# Reading a nanobody interface with odorant-binding protein 56a

The target is putative odorant-binding protein 56a from Aedini mosquitoes. Its site is mostly helical, with a charged patch beside a region rich in hydrophobic side chains.

Target sequence: MTSIRLLGLIVFAGVLGQCASQISSDDAKKIDDYRKECVELSDVSVESAVKIHSGVEIEDPDWSTKRYVQCFFQKMQFMDENGVMLKDAVVEFFSRIQDESRAKAMVQNCDIQKENPLDTAYAVLVCYQRNKN

Starting nanobody (VHH): QVQLVETGGGLVQPGGSLRLSCTASGFTFSDYDMYWVRQAPGKGLEWLSEITAYTGSTSYADSVKGRFTISRDNAKNTLYLQMNSLQPDDTAVYFCAKNELDGLFPFFGRLYWGQGTQVTVSS

Predicted complex (target, then binder):
Amino acid sequence: MTSIRLLGLIVFAGVLGQCASQISSDDAKKIDDYRKECVELSDVSVESAVKIHSGVEIEDPDWSTKRYVQCFFQKMQFMDENGVMLKDAVVEFFSRIQDESRAKAMVQNCDIQKENPLDTAYAVLVCYQRNKN
Amino acid sequence: QVQLVETGGGLVQPGGSLRLSCTASGFTFSDYDMYWVRQAPGKGLEWLSEITAYTGSTSYADSVKGRFTISRDNAKNTLYLQMNSLQPDDTAVYFCAKNELDGLFPFFGRLYWGQGTQVTVSS
């Protein structure tokens, strides 16, 4: 994952006034492109997509919202093409913004599998949003 | 510590324009996606617009697309909302908000928002 230039230097936790890691504009653009691609592929409303990314809870999500989450998780390589969560990849990603043991606990607490990938992706998303501190 | 202070609200006639400002402190403004949301009397929060930290990509709710423009000035730690063609349905308290996490981890963010500024659109 090249979207974070944290190699050898990471200072996001707690004391950001002293040092900030640099983030490649190409990596940030790729993430923005993933969001845009997934809006197109899912037919989700832009409002719902932004709510997902800002942690605002969506009441009674429709199928397009769940398709968006699955699409984004797959673009980020958090979920494979068969709808299985790639838990080690998720832990690695979130260890950059929080303590590794907290990232592991969150992923373990949210080890949810539903009957289909859409419901799995959305349930995991909601769980992650509720389990952050 | 983190502070977001909205200004620029007021009373305006239908069809008028206002420009809201949000001055940020207590965090590295340029690292965070920023948002405008509003709350009309007796209603829940309505997301209006997002501007991303690193690419500056903007997005808008359908209700305001084409009429509102979000922008940011990182040198001044200030977020802006230009509101044109205001209608009575735009009457609300407008809040500036930041994502809790920087622009790389958007779906874990909670929004922090300021005190708000009142916008009233009436004849």

Numbering is sequential along each chain rather than by an antibody scheme. The binder's CDR2 faces target D32, R35 and K36, its Y35 and W47 rest on target V50, and its CDR3 reaches toward target F72, F94 and I97.

All structures and outcomes here are computed predictions, not laboratory measurements. Each variant is compared with the template, meaning the best design so far.

## R110→W

What happens when tryptophan replaces this CDR3 arginine? The variant scores below the template. Binder R110 lies against target K132 despite their like charges. Tryptophan removes that repulsion, but the binder can no longer be placed with confidence, so contacts cannot explain the loss.

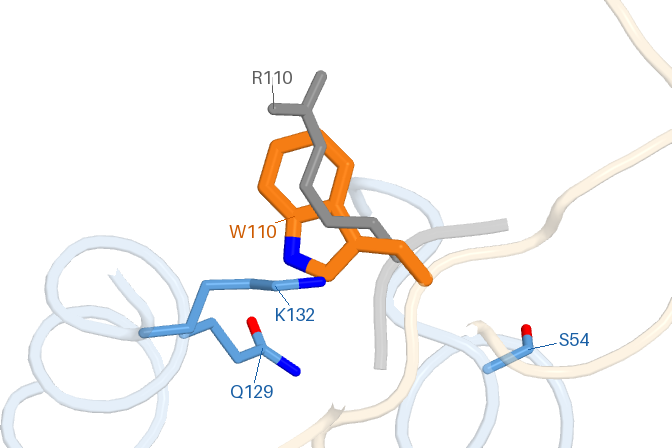
R110→W near target S54, Q129 and K132, with the old side chain gray, the new one orange and target residues blue. Throughout, dashed lines are the polar contacts of just the one model drawn; the description keeps to bonds found in a majority of the models.

## G109→Y

How does tyrosine fare in place of the neighboring glycine? It is predicted to bind worse. Binder G109 shares a backbone hydrogen bond with target G55, whereas the variant has no reliable placement. So close an approach may leave no room for a ring.

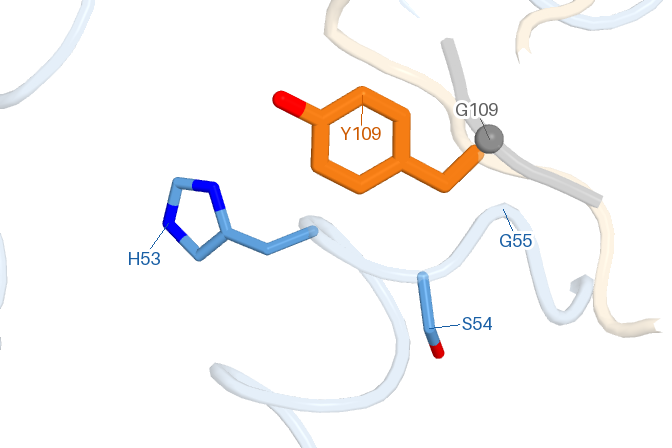
G109→Y laid onto the template's pose, with target H53, S54 and G55.

## P106→L

What if the CDR3 proline becomes leucine? This scores below the template. Binder P106 only grazes target H53, and with leucine the arrangement of the complex is uncertain. The extra bulk may not fit here.

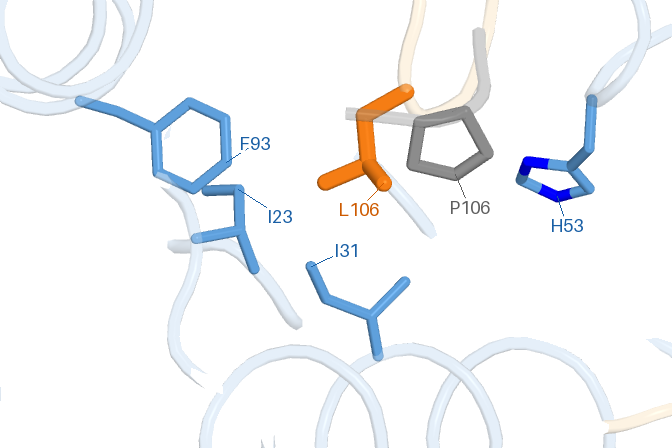
P106→L with target I23, I31, H53 and F93.

## N99→S

Does shortening this CDR3 asparagine to serine matter? The variant scores about level with the template, which is retained. Binder N99 hydrogen-bonds to the backbone of target H53; serine finds no steady partner, and the pose shifts. Binder F107 trades target F78 for H53, which might offset the lost bond.

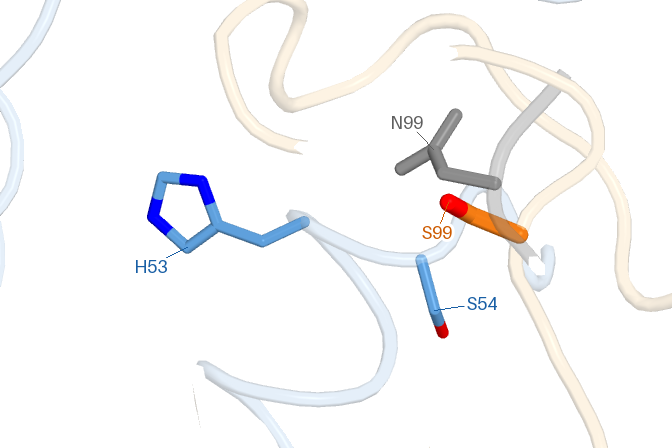
N99→S beside target H53 and S54.

## D102→P

What does proline do in place of this CDR3 aspartate? The variant is predicted to bind far better and becomes the template. Binder D102 scarcely reaches target I23, while proline packs against it. A nonpolar ring probably suits isoleucine better than a charge does, and it may also steady the loop. The gain comes even though binder T55 loses its hydrogen bond to target D32.

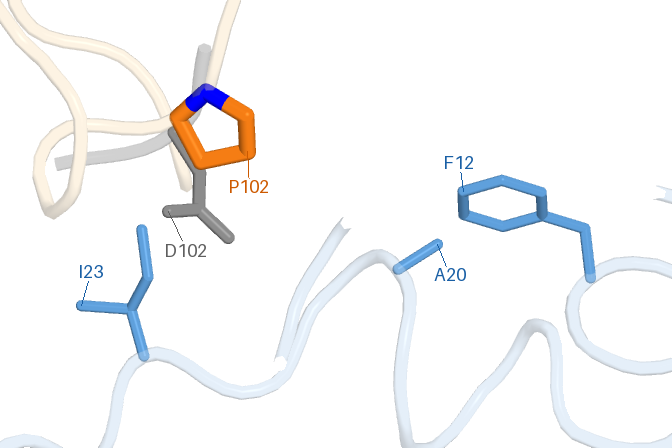
D102→P with target F12, A20 and I23.

## F107→Y

What follows from adding a hydroxyl to this CDR3 ring? The variant scores below the template. Binder F107 sits among target F72, F78 and L125. In a shifted pose, tyrosine instead meets target F94, M106 and K132 and hydrogen-bonds to the N131 backbone. The original hydrophobic cluster likely disfavors a polar group.

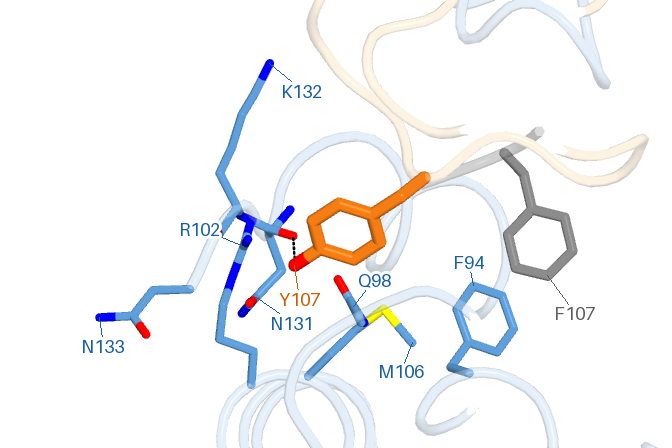
F107→Y near target F94, M106, N131 and K132, with the old binder laid onto the new pose.

## L104→G

And if this CDR3 leucine loses its side chain? Predicted binding improves, and the change joins D102→P in the template. Leucine contacts target I23, I31 and F93, while glycine only brushes the first two. Its neighbors gain, however: binder F105 reaches target I23, and binder P106 reaches target F72 and F93. Removing bulk may let the loop settle closer.

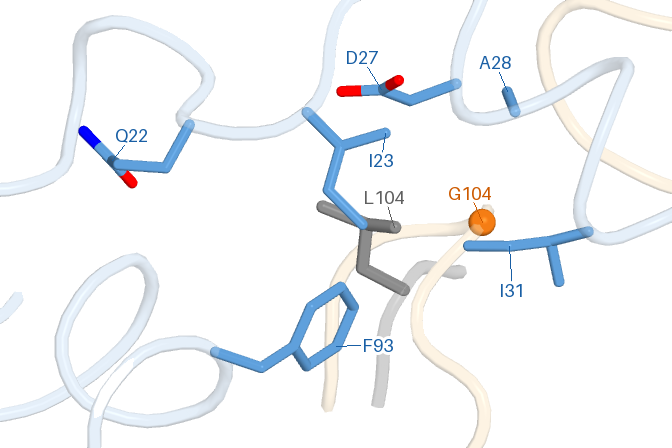
L104→G with target residues including I23, I31 and F93.

## L101→F

How does phenylalanine compare with leucine at this CDR3 position? The two score about the same, so leucine stays. The ring turns a marginal contact with target I97 into packing, binder F107 gains target H53, and binder R110 is no longer close in charge to target K132. These contacts look favorable and do not explain the tie.

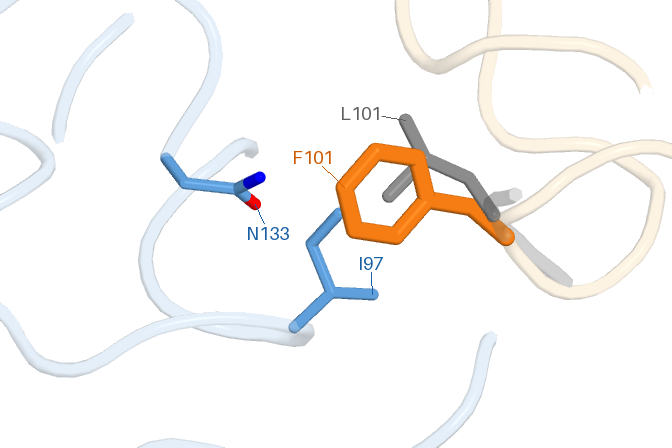
L101→F near target I97 and N133.

## E50→I

What if this CDR2 glutamate becomes isoleucine? The variant is predicted to bind worse. Binder E50 forms a salt bridge with target R35 and leans on target V50, while isoleucine makes no lasting contact. Binder D33 takes over the bridge, apparently without making up the loss. The hydrogen bond from binder S57 to target D32 also disappears.

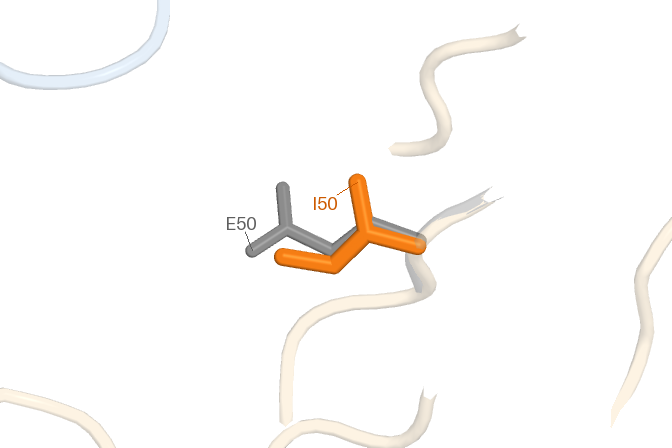
E50→I with the old binder laid onto the new pose and no target residue near enough to draw.

## S57→E

How does a negative charge fare at this CDR2 serine? It scores below the template. Binder S57 hydrogen-bonds to both target D32 and K36, whereas glutamate makes a salt bridge with K36 alone. A small hydroxyl can serve both charges, while a carboxylate probably repels the aspartate.

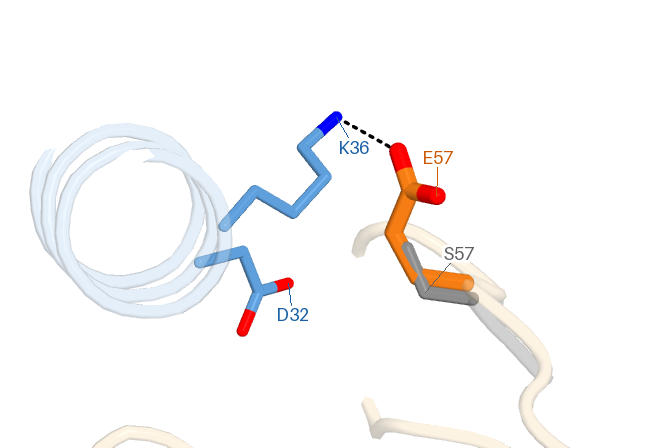
S57→E with target D32 and K36.

## E50→Q

What about glutamine, the neutral counterpart of the CDR2 glutamate? This variant is predicted to bind far worse. Glutamine keeps the contact with target V50 but loses the salt bridge to target R35, which again passes to binder D33. As with isoleucine, binder Y35 leaves target S54. Both results suggest that the charge at binder position 50 matters, though the contacts do not explain why glutamine costs more.

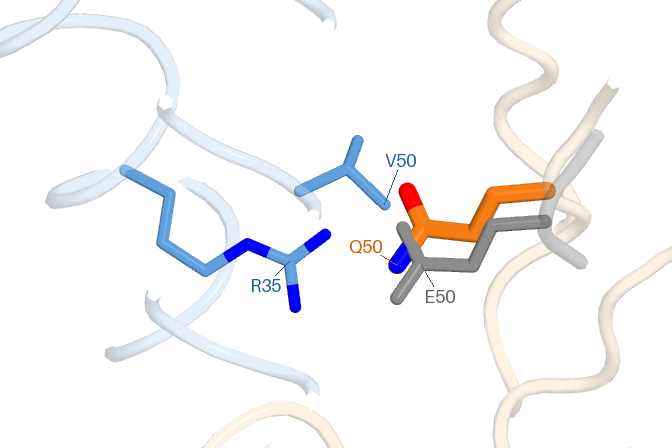
E50→Q with target R35 and V50.

## S57→P

What does proline do at CDR2 position 57? The variant scores below the template. Proline touches target D32 but cannot reproduce serine's hydrogen bonds to D32 and K36, and binder T55 loses its packing. New contacts, including a hydrogen bond from binder T52 to target D32, seem not to compensate. Like glutamate, proline points to the value of serine's paired bonds.

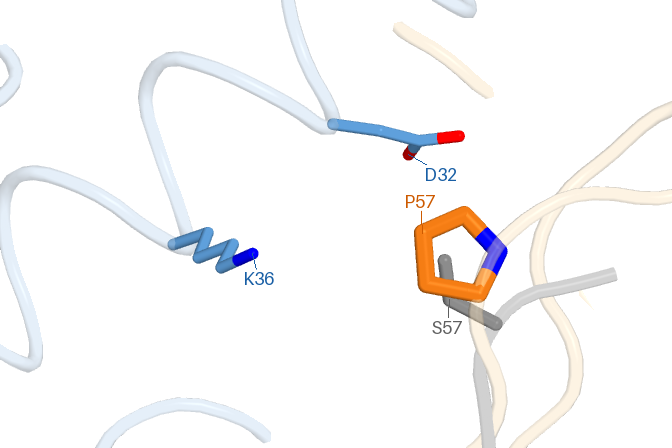
S57→P beside target D32 and K36.

## T55→N

Suppose this CDR2 threonine becomes asparagine: what follows? The variant scores far below the template. Threonine rests against target K29 and D32, while asparagine only skims target D32 and K36. The pose shifts, and binder S57 loses both hydrogen bonds. Threonine's compact, branched shape may hold CDR2 in register with the helix.

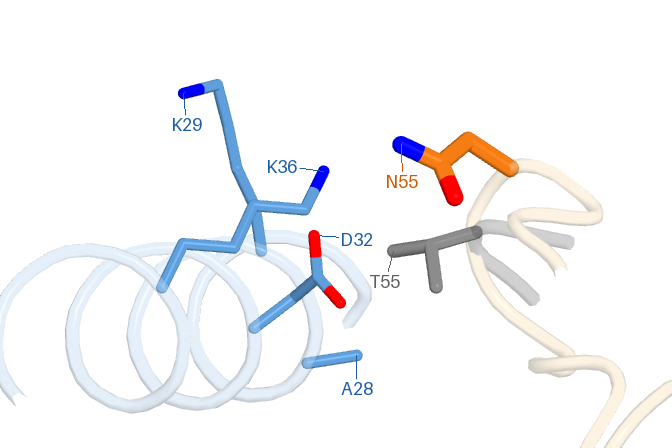
T55→N with target A28, K29, D32 and K36.

## P106→G

How does glycine fare at CDR3 position 106? It is predicted to bind better and is carried into the template. Proline's packing against target F72 and F93 gives way to a backbone hydrogen bond with target G55, and binder F108 gains target Y128. Glycine offers a backbone NH that proline lacks. So does leucine, which scores worse on the starting design, so small size or flexibility probably matters too.

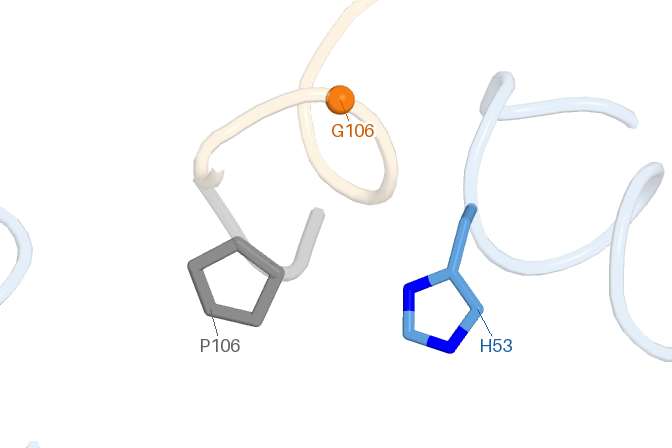
P106→G near target H53, with the old binder laid onto the new pose.

## F105→I

What if this CDR3 phenylalanine becomes isoleucine? Predicted binding worsens. Both side chains contact target I23, F93 and I97, but only phenylalanine reaches target R96. The broader ring may cover this surface better, even though the variant adds a contact between binder F107 and target H53.

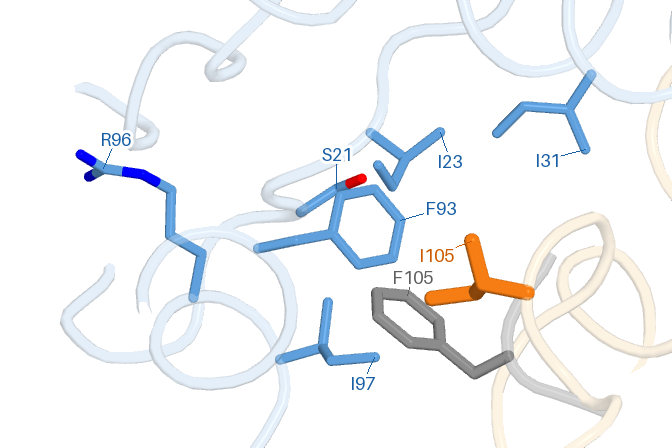
F105→I with target residues including I23, F93, R96 and I97.

## Y54→T

How does threonine compare with this CDR2 tyrosine? It scores below the template. Either residue packs against target A28, and binder T55 even regains its hydrogen bond to target D32. The contacts leave this loss unexplained.

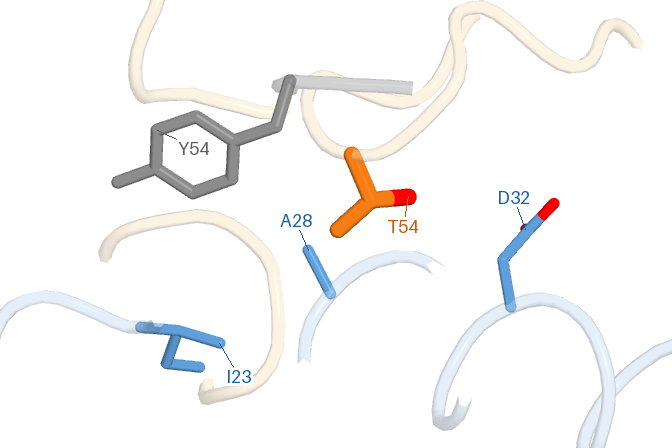
Y54→T with target I23, A28 and D32.

## D102→P + L104→G + P106→G

The best design overall carries these three CDR3 changes. It is predicted to bind far better than the starting nanobody, with a confidently modelled interface.

Final sequence: QVQLVETGGGLVQPGGSLRLSCTASGFTFSDYDMYWVRQAPGKGLEWLSEITAYTGSTSYADSVKGRFTISRDNAKNTLYLQMNSLQPDDTAVYFCAKNELPGGFGFFGRLYWGQGTQVTVSS

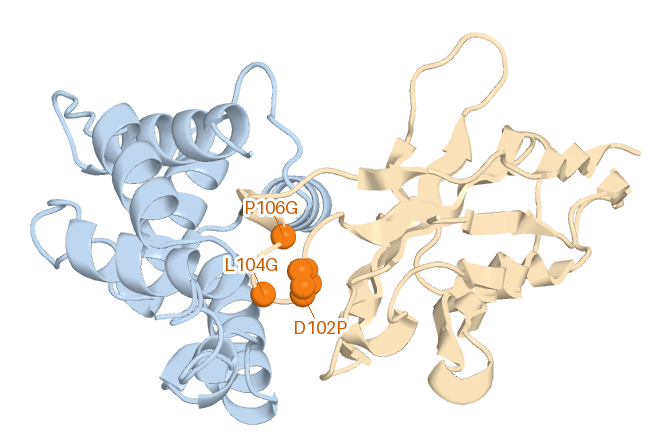
The final complex, with the target pale blue, the binder pale orange and side chains that differ from the start as orange spheres.

## What this target wants from a binder

In CDR3, the predictions favor phenylalanines against the hydrophobic region. Binder F105 covers target I23, F93, R96 and I97, and binder F107 sits among target I52, F72, F78, F94 and L125. Around them, proline is favored at binder position 102 and glycine at 104, 106 and 109, probably because these residues let the loop fit closely.

In CDR2, the predictions favor a precise match to the charged patch: binder E50 for target R35, binder T55 against target K29 and D32, and binder S57 bridging target D32 and K36. Binder Y35, W47 and F108 add aromatic packing elsewhere, though no variant tests them.

The changes to avoid, as modelled, are neutralizing binder E50, disturbing its T55 or S57, shrinking its Y54 or F105, adding a hydroxyl to its F107, and adding bulk at its positions 106, 109 or 110.